Engineer: An aspartate in a loop of the ribosome-associated protein YbcJ stands out at this site, with the nanobody's CDR2 backbone hydrogen bonding to it.

The target is: MATFSLGDHPHVDLCDLMKLEGWVESGAMAKIMISGGHVTVNGVKETRKRCKIVAGQKVEFDGESVTVTA

The starting nanobody is: QVQLVETGGGLVQPGGSLRLSCTASGFTFSSSRMNWVRQAPGKGLEWLSGINALVNYGYYADSVKGRFTISRDNAKNTLYLQMNSLQPDDTAVYFCAKSPRGRDGDPRRIEYFDYWGQGTQVTVSS

Computed backbone of the complex, before any changes:
């Protein structure tokens, strides 16, 4: 299972997380995928492009997943 | 054994169309992002198009946007490239390639593609 560490940050924007994970080529692509209903957070569809993702949450897109950690 | 086999290349006149196919085996095709890349004579590799694994969404280099269409049939383990309005500059060997999973699967990162076909020749000539 892939993990993403927040380091010293309290959260990460969903669109930024997708870009940093290499799932999309750009933030614009991430926003299209999110608004289109293709992304889930803890198994629930998330359409807010700048949703704040915190430690303990699992994000899924297109058969890939990442769990965010502190 | 991972295998990607391209077919459908050939000779066409300028303005013509071709449809390329890439048949995949040896991996879970339906969970893999797939790509088309070409190499023109004497040139480097040029990424053309990619498609998501489960989300039916294709994306394109500016040079082919509007003329080429990527698609896939996961039941047949086959990737397609419909090429319309072909011009002499489209002459190249065309490859299908698999993106790796995870962070190295960044779209358009040709240097990270983990499996490649042998390619099919497309020649556009009057």

Analyst: Structures and outcomes here are computed rather than measured, with each substitution's effect inferred from how a predicted interface is rated. That aspartate is the target's Asp62. CDR2 also rests on the target's helical Met29 and Met33, while CDR3 reaches its Glu21, Glu25 and Glu64.

Engineer: What happens in the first round, with Val55→Tyr + Tyr57→Trp in CDR2?

Analyst: The modelled interface deteriorates, so the starting design remains the baseline. Binder Val55 lies against the target's His38 and Asp62, and binder Tyr57 against Met29 and Met33. The variant cannot be placed reliably, so crowding by the larger rings is only a guess.

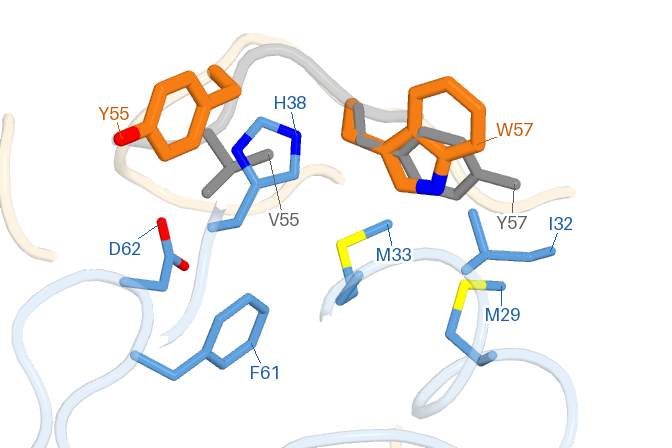
Val55→Tyr + Tyr57→Trp is laid onto the earlier pose near target Met29, Met33 and His38, with old side chains gray, new ones orange and target residues blue. Here and below, any dashes link polar atoms that lie close in one sampled model; some don't hold up in repeat predictions, and the text doesn't count them.

Engineer: And Asn52→Phe + Leu54→Arg, in the same loop?

Analyst: The interface improves greatly, and this becomes the baseline. Where Asn52 met only the target's Asp62, Phe52 also reaches Met29, Met33 and Phe61. Arg54 keeps the backbone hydrogen bond to target Asp62 and leans on Gly63. Covering the hydrophobic patch is a plausible cause, though this round does not separate the substitutions.

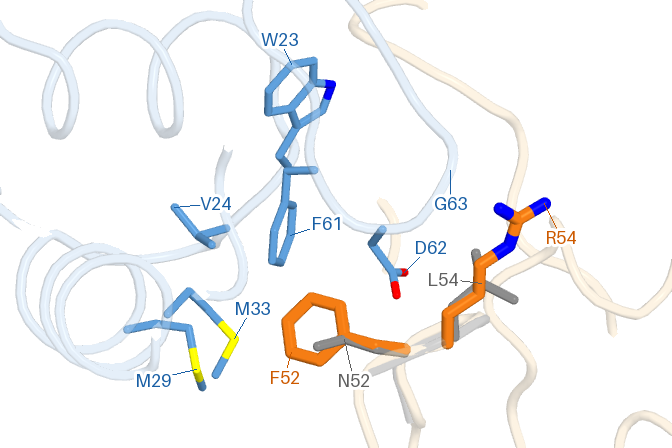
Asn52→Phe + Leu54→Arg is shown with target Met29, Met33, Phe61, Asp62 and Gly63.

Engineer: What does Arg33→Lys do in CDR1?

Analyst: The interface holds level, and arginine stays. Lysine keeps the hydrogen bond to the target's Trp23 backbone and adds one to Gly22, while binder Tyr59 replaces Tyr57 against target Met29. Another long, positive hydrogen bond donor apparently serves here.

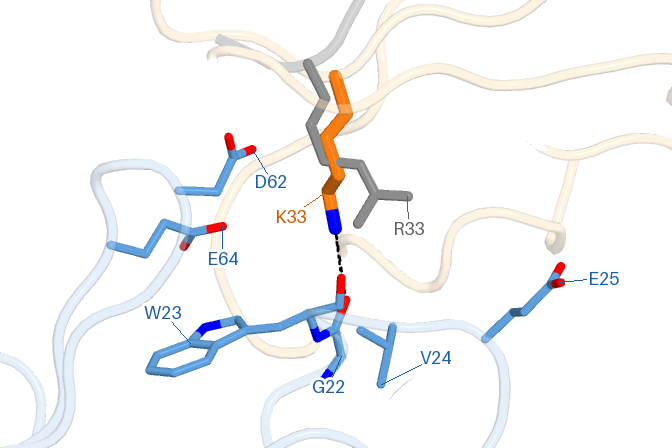
Arg33→Lys appears beside target Gly22, Trp23, Asp62 and Glu64.

Engineer: How about Arg101→Gly in CDR3?

Analyst: There is little difference, so the baseline stands. The salt bridge from Arg101 to target Glu64 disappears, as does binder Gly102's backbone hydrogen bond to that glutamate. Binder Arg103 gains a bond to the target's Thr3 backbone, which may compensate.

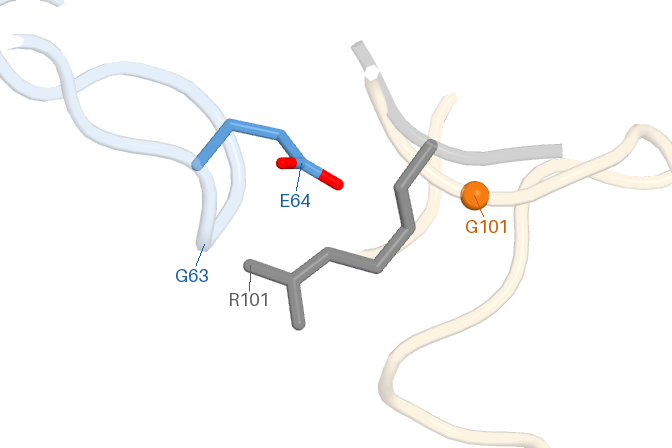
Arg101→Gly is drawn with target Gly63 and Glu64.

Engineer: What comes of Phe52→Leu in CDR2?

Analyst: The modelled interface improves, and Leu52 is carried forward. It gives up target Met33 but retains Met29, Phe61 and Asp62. Meanwhile, binder Arg33 gains a hydrogen bond to the target's Gly22 backbone and a salt bridge with Glu64. The smaller hydrophobic side chain may cover the patch while letting its neighbors settle more favorably.

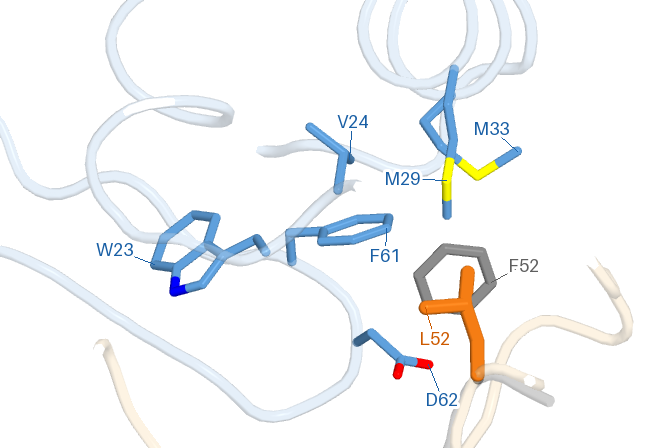
Phe52→Leu is seen among target Met29, Met33, Phe61 and Asp62.

Engineer: And Leu52→Tyr at that position?

Analyst: The interface deteriorates, so leucine stays. Tyrosine hydrogen bonds to target Glu25 and trades Met29 for Met33, while binder Arg33 loses its links to target Gly22 and Glu64. Those links are also absent with phenylalanine, suggesting that a ring here disturbs the surrounding fit.

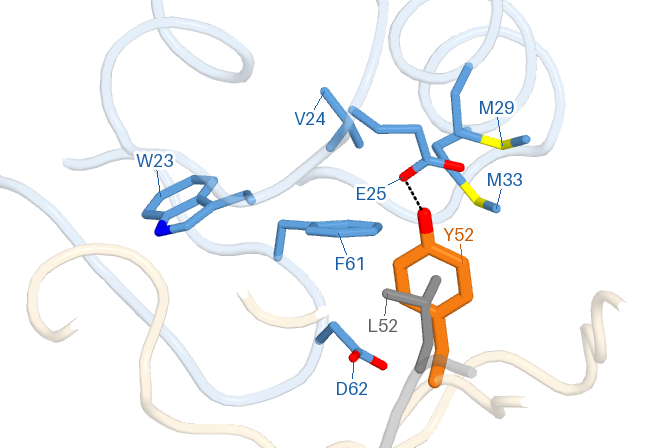
Leu52→Tyr is shown near target Glu25, Met29, Met33 and Phe61.

Engineer: What about Arg33→Leu + Gly102→Val, in CDR1 and CDR3?

Analyst: It deteriorates sharply, and neither is kept. Arg33's bonds to the target's Gly22, Trp23 and Glu64 vanish, along with Gly102's backbone bond to Glu64. The nanobody shifts, leaving both new residues just grazing target Glu25. Leucine cannot supply arginine's polar contacts, and valine may restrict the loop, but their shares of the loss are unknown.

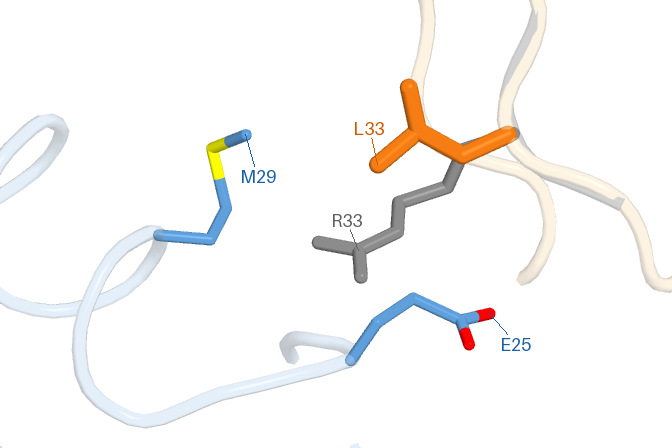
Arg33→Leu is shown near target Glu25 and Met29, with the old binder laid onto the new pose.

Engineer: How does Val55→Ile fare in CDR2?

Analyst: The result is essentially unchanged, and valine remains. Isoleucine preserves the contacts with target His38 and Asp62 and extends to Met33 and Phe61. Touching more of the hydrophobic surface brings no evident benefit here.

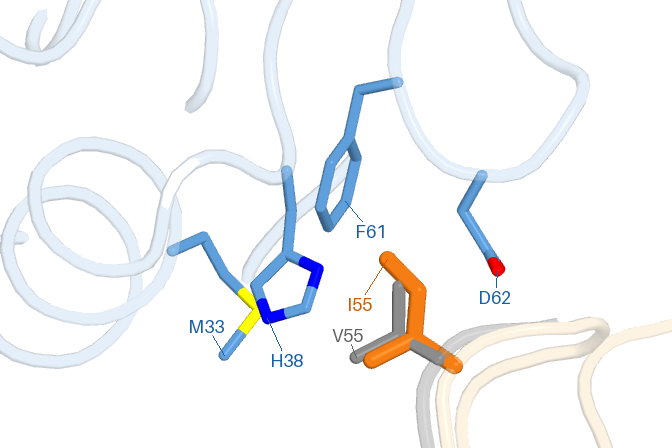
Val55→Ile appears with target Met33, His38, Phe61 and Asp62.

Engineer: And Arg108→Met in CDR3?

Analyst: The interface neither improves nor deteriorates, so the baseline holds. Arg108 only brushes the target's Lys19 and Glu25, and methionine finds no lasting partner, so there is probably little to lose. Binder Arg33 moves its salt bridge from target Glu64 to Asp62, a switch that evidently need not be costly.

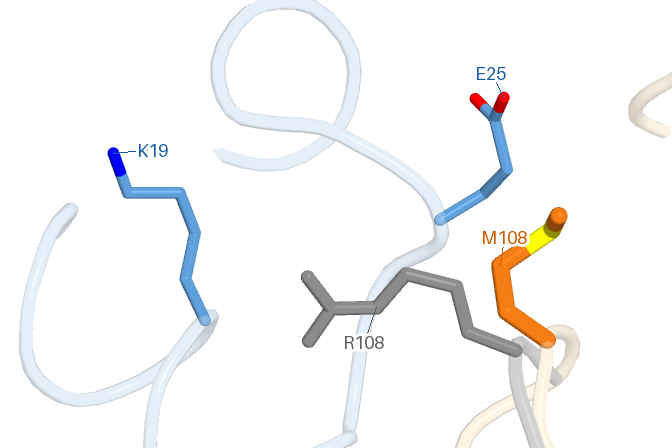
Arg108→Met is drawn beside target Lys19 and Glu25.

Engineer: What follows from Arg101→Pro + Gly105→Ala, both in CDR3?

Analyst: The modelled interface deteriorates, and the pair is dropped. Proline loses Arg101's hydrogen bond to the target's Gly63 backbone and scarcely reaches Glu64. Ala105, like the glycine, only skims the region around target Gly22. Binder Arg103 also stops resting against target Glu21. Both substitutions limit backbone freedom, which may make the loop fit less well.

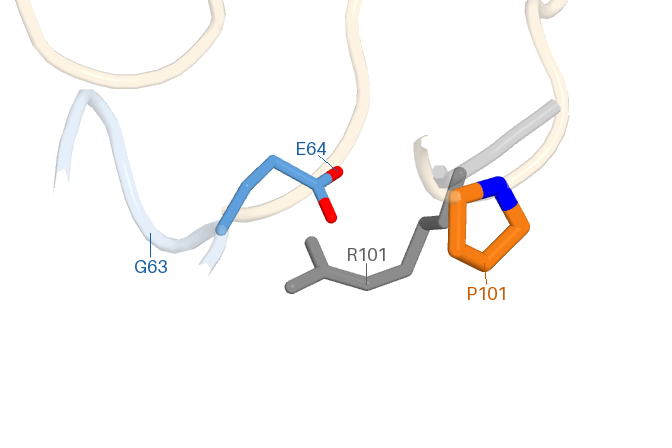
Arg101→Pro is seen next to target Gly63 and Glu64.

Engineer: And Gly105→Leu + Arg108→Lys in that loop?

Analyst: This round also brings a deterioration, leaving the baseline in place. Lys108 sits more closely against target Glu25 than arginine did, but Leu105 makes only glancing contact with Glu21 and Gly22. Binder Arg33 and Gly102 both lose their bonds to target Glu64. Position 105 may prefer glycine, although neither pair isolates it.

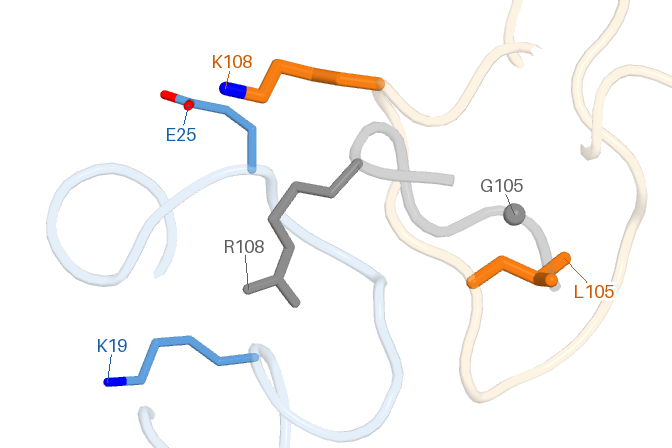
Gly105→Leu + Arg108→Lys is shown with target Lys19 and Glu25.

Engineer: What is the effect of Arg33→Ser + Asp106→Tyr, in CDR1 and CDR3?

Analyst: The interface deteriorates, so both are discarded. Serine lacks arginine's bonds to the target's Gly22, Trp23 and Glu64, and hardly reaches Asp62. Tyr106 rests on target Gly22 as the aspartate did. The lost contacts point toward position 33, but tyrosine could contribute.

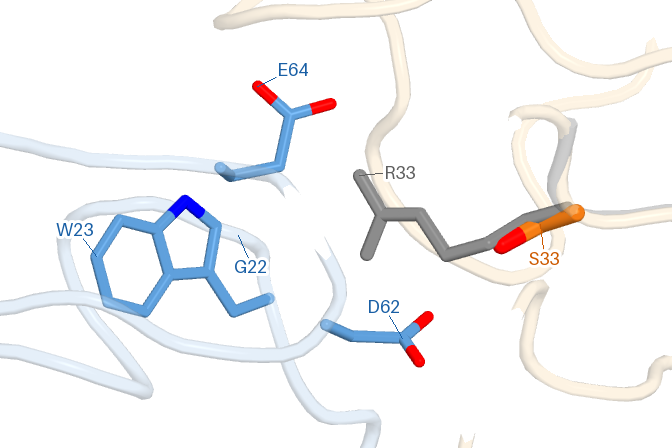
Arg33→Ser appears among target Gly22, Trp23, Asp62 and Glu64.

Engineer: What about Asp106→His alone?

Analyst: Things stay about even, and aspartate is retained. Either side chain lies against target Gly22, which binder Pro107 now touches too. A negative charge seems unnecessary at this position.

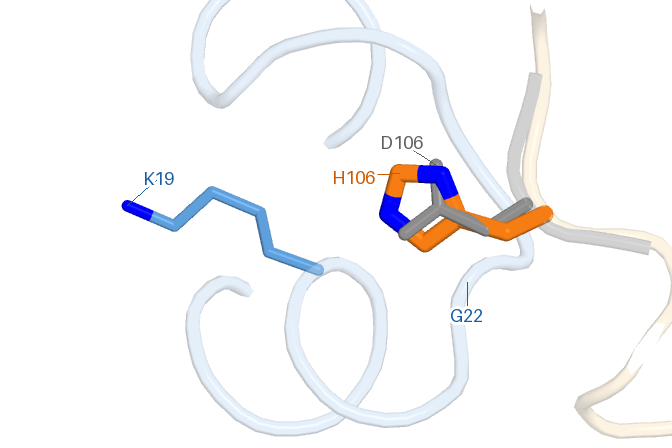
Asp106→His is drawn near target Lys19 and Gly22.

Engineer: How does Arg103→Gly turn out in CDR3?

Analyst: It makes no appreciable difference, and the baseline keeps arginine. Glycine gives up the packing and salt bridge with target Glu21, leaving only a faint touch. The contacts do not explain why this is tolerated, though exposed salt bridges often contribute little because water competes for both charges.

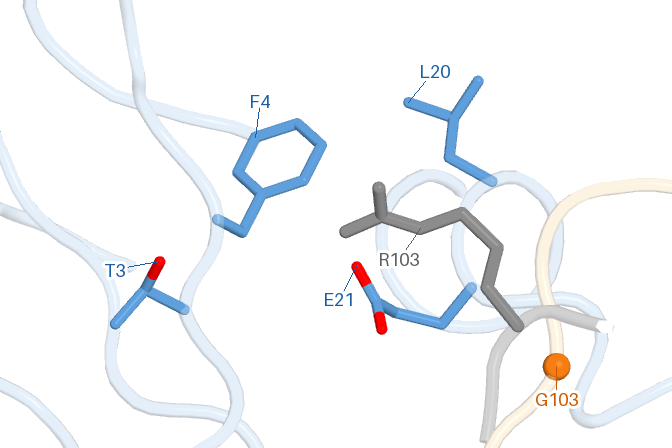
Arg103→Gly is shown beside target Thr3, Phe4, Leu20 and Glu21.

Engineer: And Leu52→Gly + Arg101→His, in CDR2 and CDR3?

Analyst: The modelled interface deteriorates severely, and neither is adopted. In the baseline, Leu52 covers the target's Met29, Phe61 and Asp62, while Arg101 engages its Gly63 and Glu64. No dependable arrangement emerges for the variant. Removing the hydrophobic side chain is a reasonable suspect, but histidine's part cannot be separated.

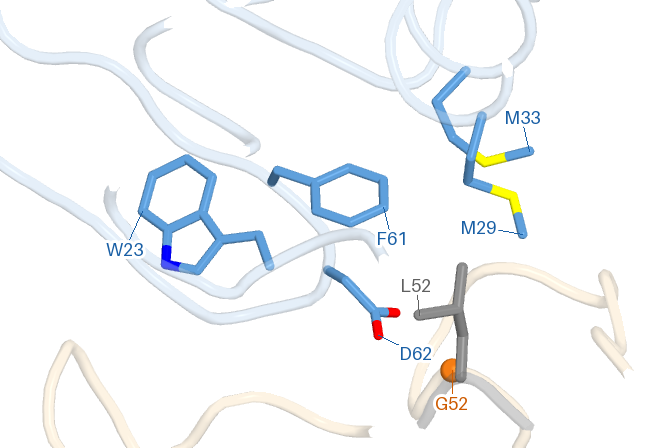
Leu52→Gly is shown with target Trp23, Met29, Phe61 and Asp62.

Engineer: What happens with Arg54→Leu + Arg108→His, again in CDR2 and CDR3?

Analyst: The interface improves, making this the baseline. Leu54 restores the starting residue, keeping the backbone bond to target Asp62 while leaving Gly63. His108 turns a marginal contact into packing against target Glu25 and a hydrogen bond to its backbone. The binder's framework Trp47 joins it at that glutamate. The closer fit there may explain the gain, though position 54 could share the credit.

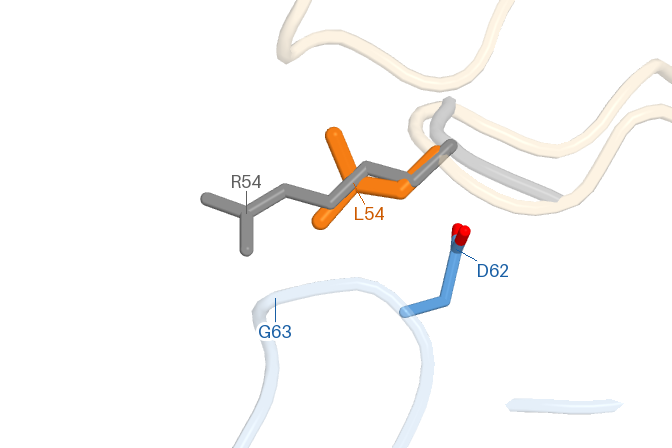
Arg54→Leu appears next to target Asp62 and Gly63.

Engineer: How about Asp106→Leu in CDR3?

Analyst: The interface deteriorates, so aspartate stays. Leucine still meets target Gly22, but binder Trp47 leaves Glu25, and binder Arg33 exchanges its Gly22 and Glu64 bonds for a salt bridge with Asp62. That exchange is harmless in other rounds, so it is an incomplete explanation. Since histidine is tolerated, position 106 may favor a polar side chain.

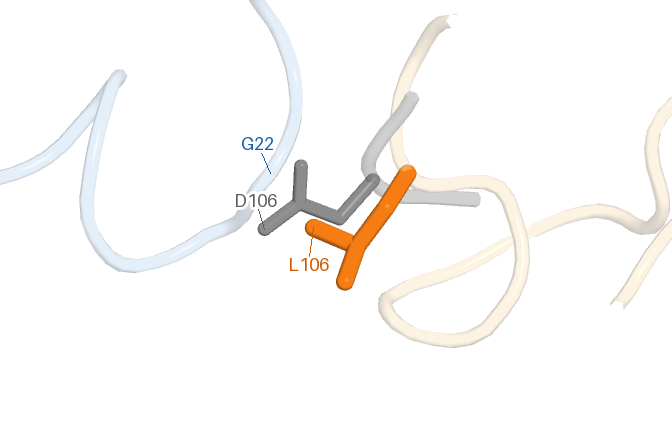
Asp106→Leu is drawn against target Gly22.

Engineer: And Leu52→Phe + Arg101→Gly, in CDR2 and CDR3?

Analyst: A large deterioration results, and the baseline is unchanged. Phe52 adds target Met33, but Gly101 loses the bond to target Gly63 and most contact with Glu64. Binder Arg33 also lets go of target Gly22 and Glu64, and binder Trp47 of Glu25. Arg101→Gly was neutral alongside Phe52 earlier, when positions 54 and 108 differed. The preference for Leu52 fits the direction of this result, while its size may depend on those surroundings.

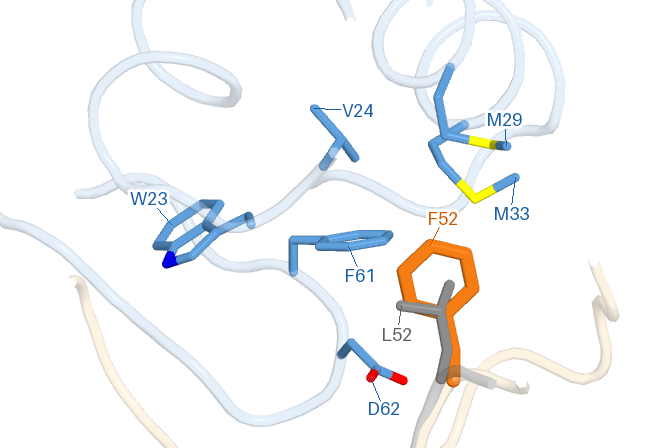
Leu52→Phe is seen among target Met29, Met33, Phe61 and Asp62.

Engineer: Which design is best overall?

Analyst: The one carrying Asn52→Leu + Arg108→His relative to the start. Its modelled interface is greatly improved and confidently predicted. Its sequence is: QVQLVETGGGLVQPGGSLRLSCTASGFTFSSSRMNWVRQAPGKGLEWLSGILALVNYGYYADSVKGRFTISRDNAKNTLYLQMNSLQPDDTAVYFCAKSPRGRDGDPHRIEYFDYWGQGTQVTVSS

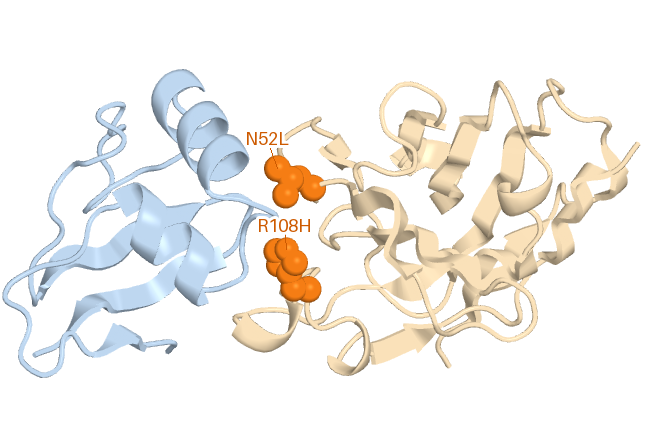
The whole final complex shows the target in pale blue and the binder in pale orange, with the side chains from Asn52→Leu + Arg108→His as orange spheres.

Engineer: So what does this target want from a binder?

Analyst: The predictions favor a medium-sized hydrophobic side chain at binder position 52, against the target's Met29 and Phe61, with leucine ahead of either aromatic tried. Beside it, the backbone of binder residues 53 to 55 holds target Asp62, valine or isoleucine suits 55, and Tyr57 covers the target's helix. Binder position 33 appears to want a long, positive donor, arginine or lysine, for the target's Gly22 and Trp23 backbone.

In CDR3, they favor His108 against target Glu25, at least together with Leu54, and a polar residue at 106. The salt bridges from binder Arg101 and Arg103 each look dispensable when removed alone. They argue against tyrosine at 52 and leucine at 106. On the weaker evidence of paired substitutions, they also discourage enlarging 55 and 57 together, stripping 52 to glycine, making 33 short or nonpolar, and replacing the glycines at 102 and 105.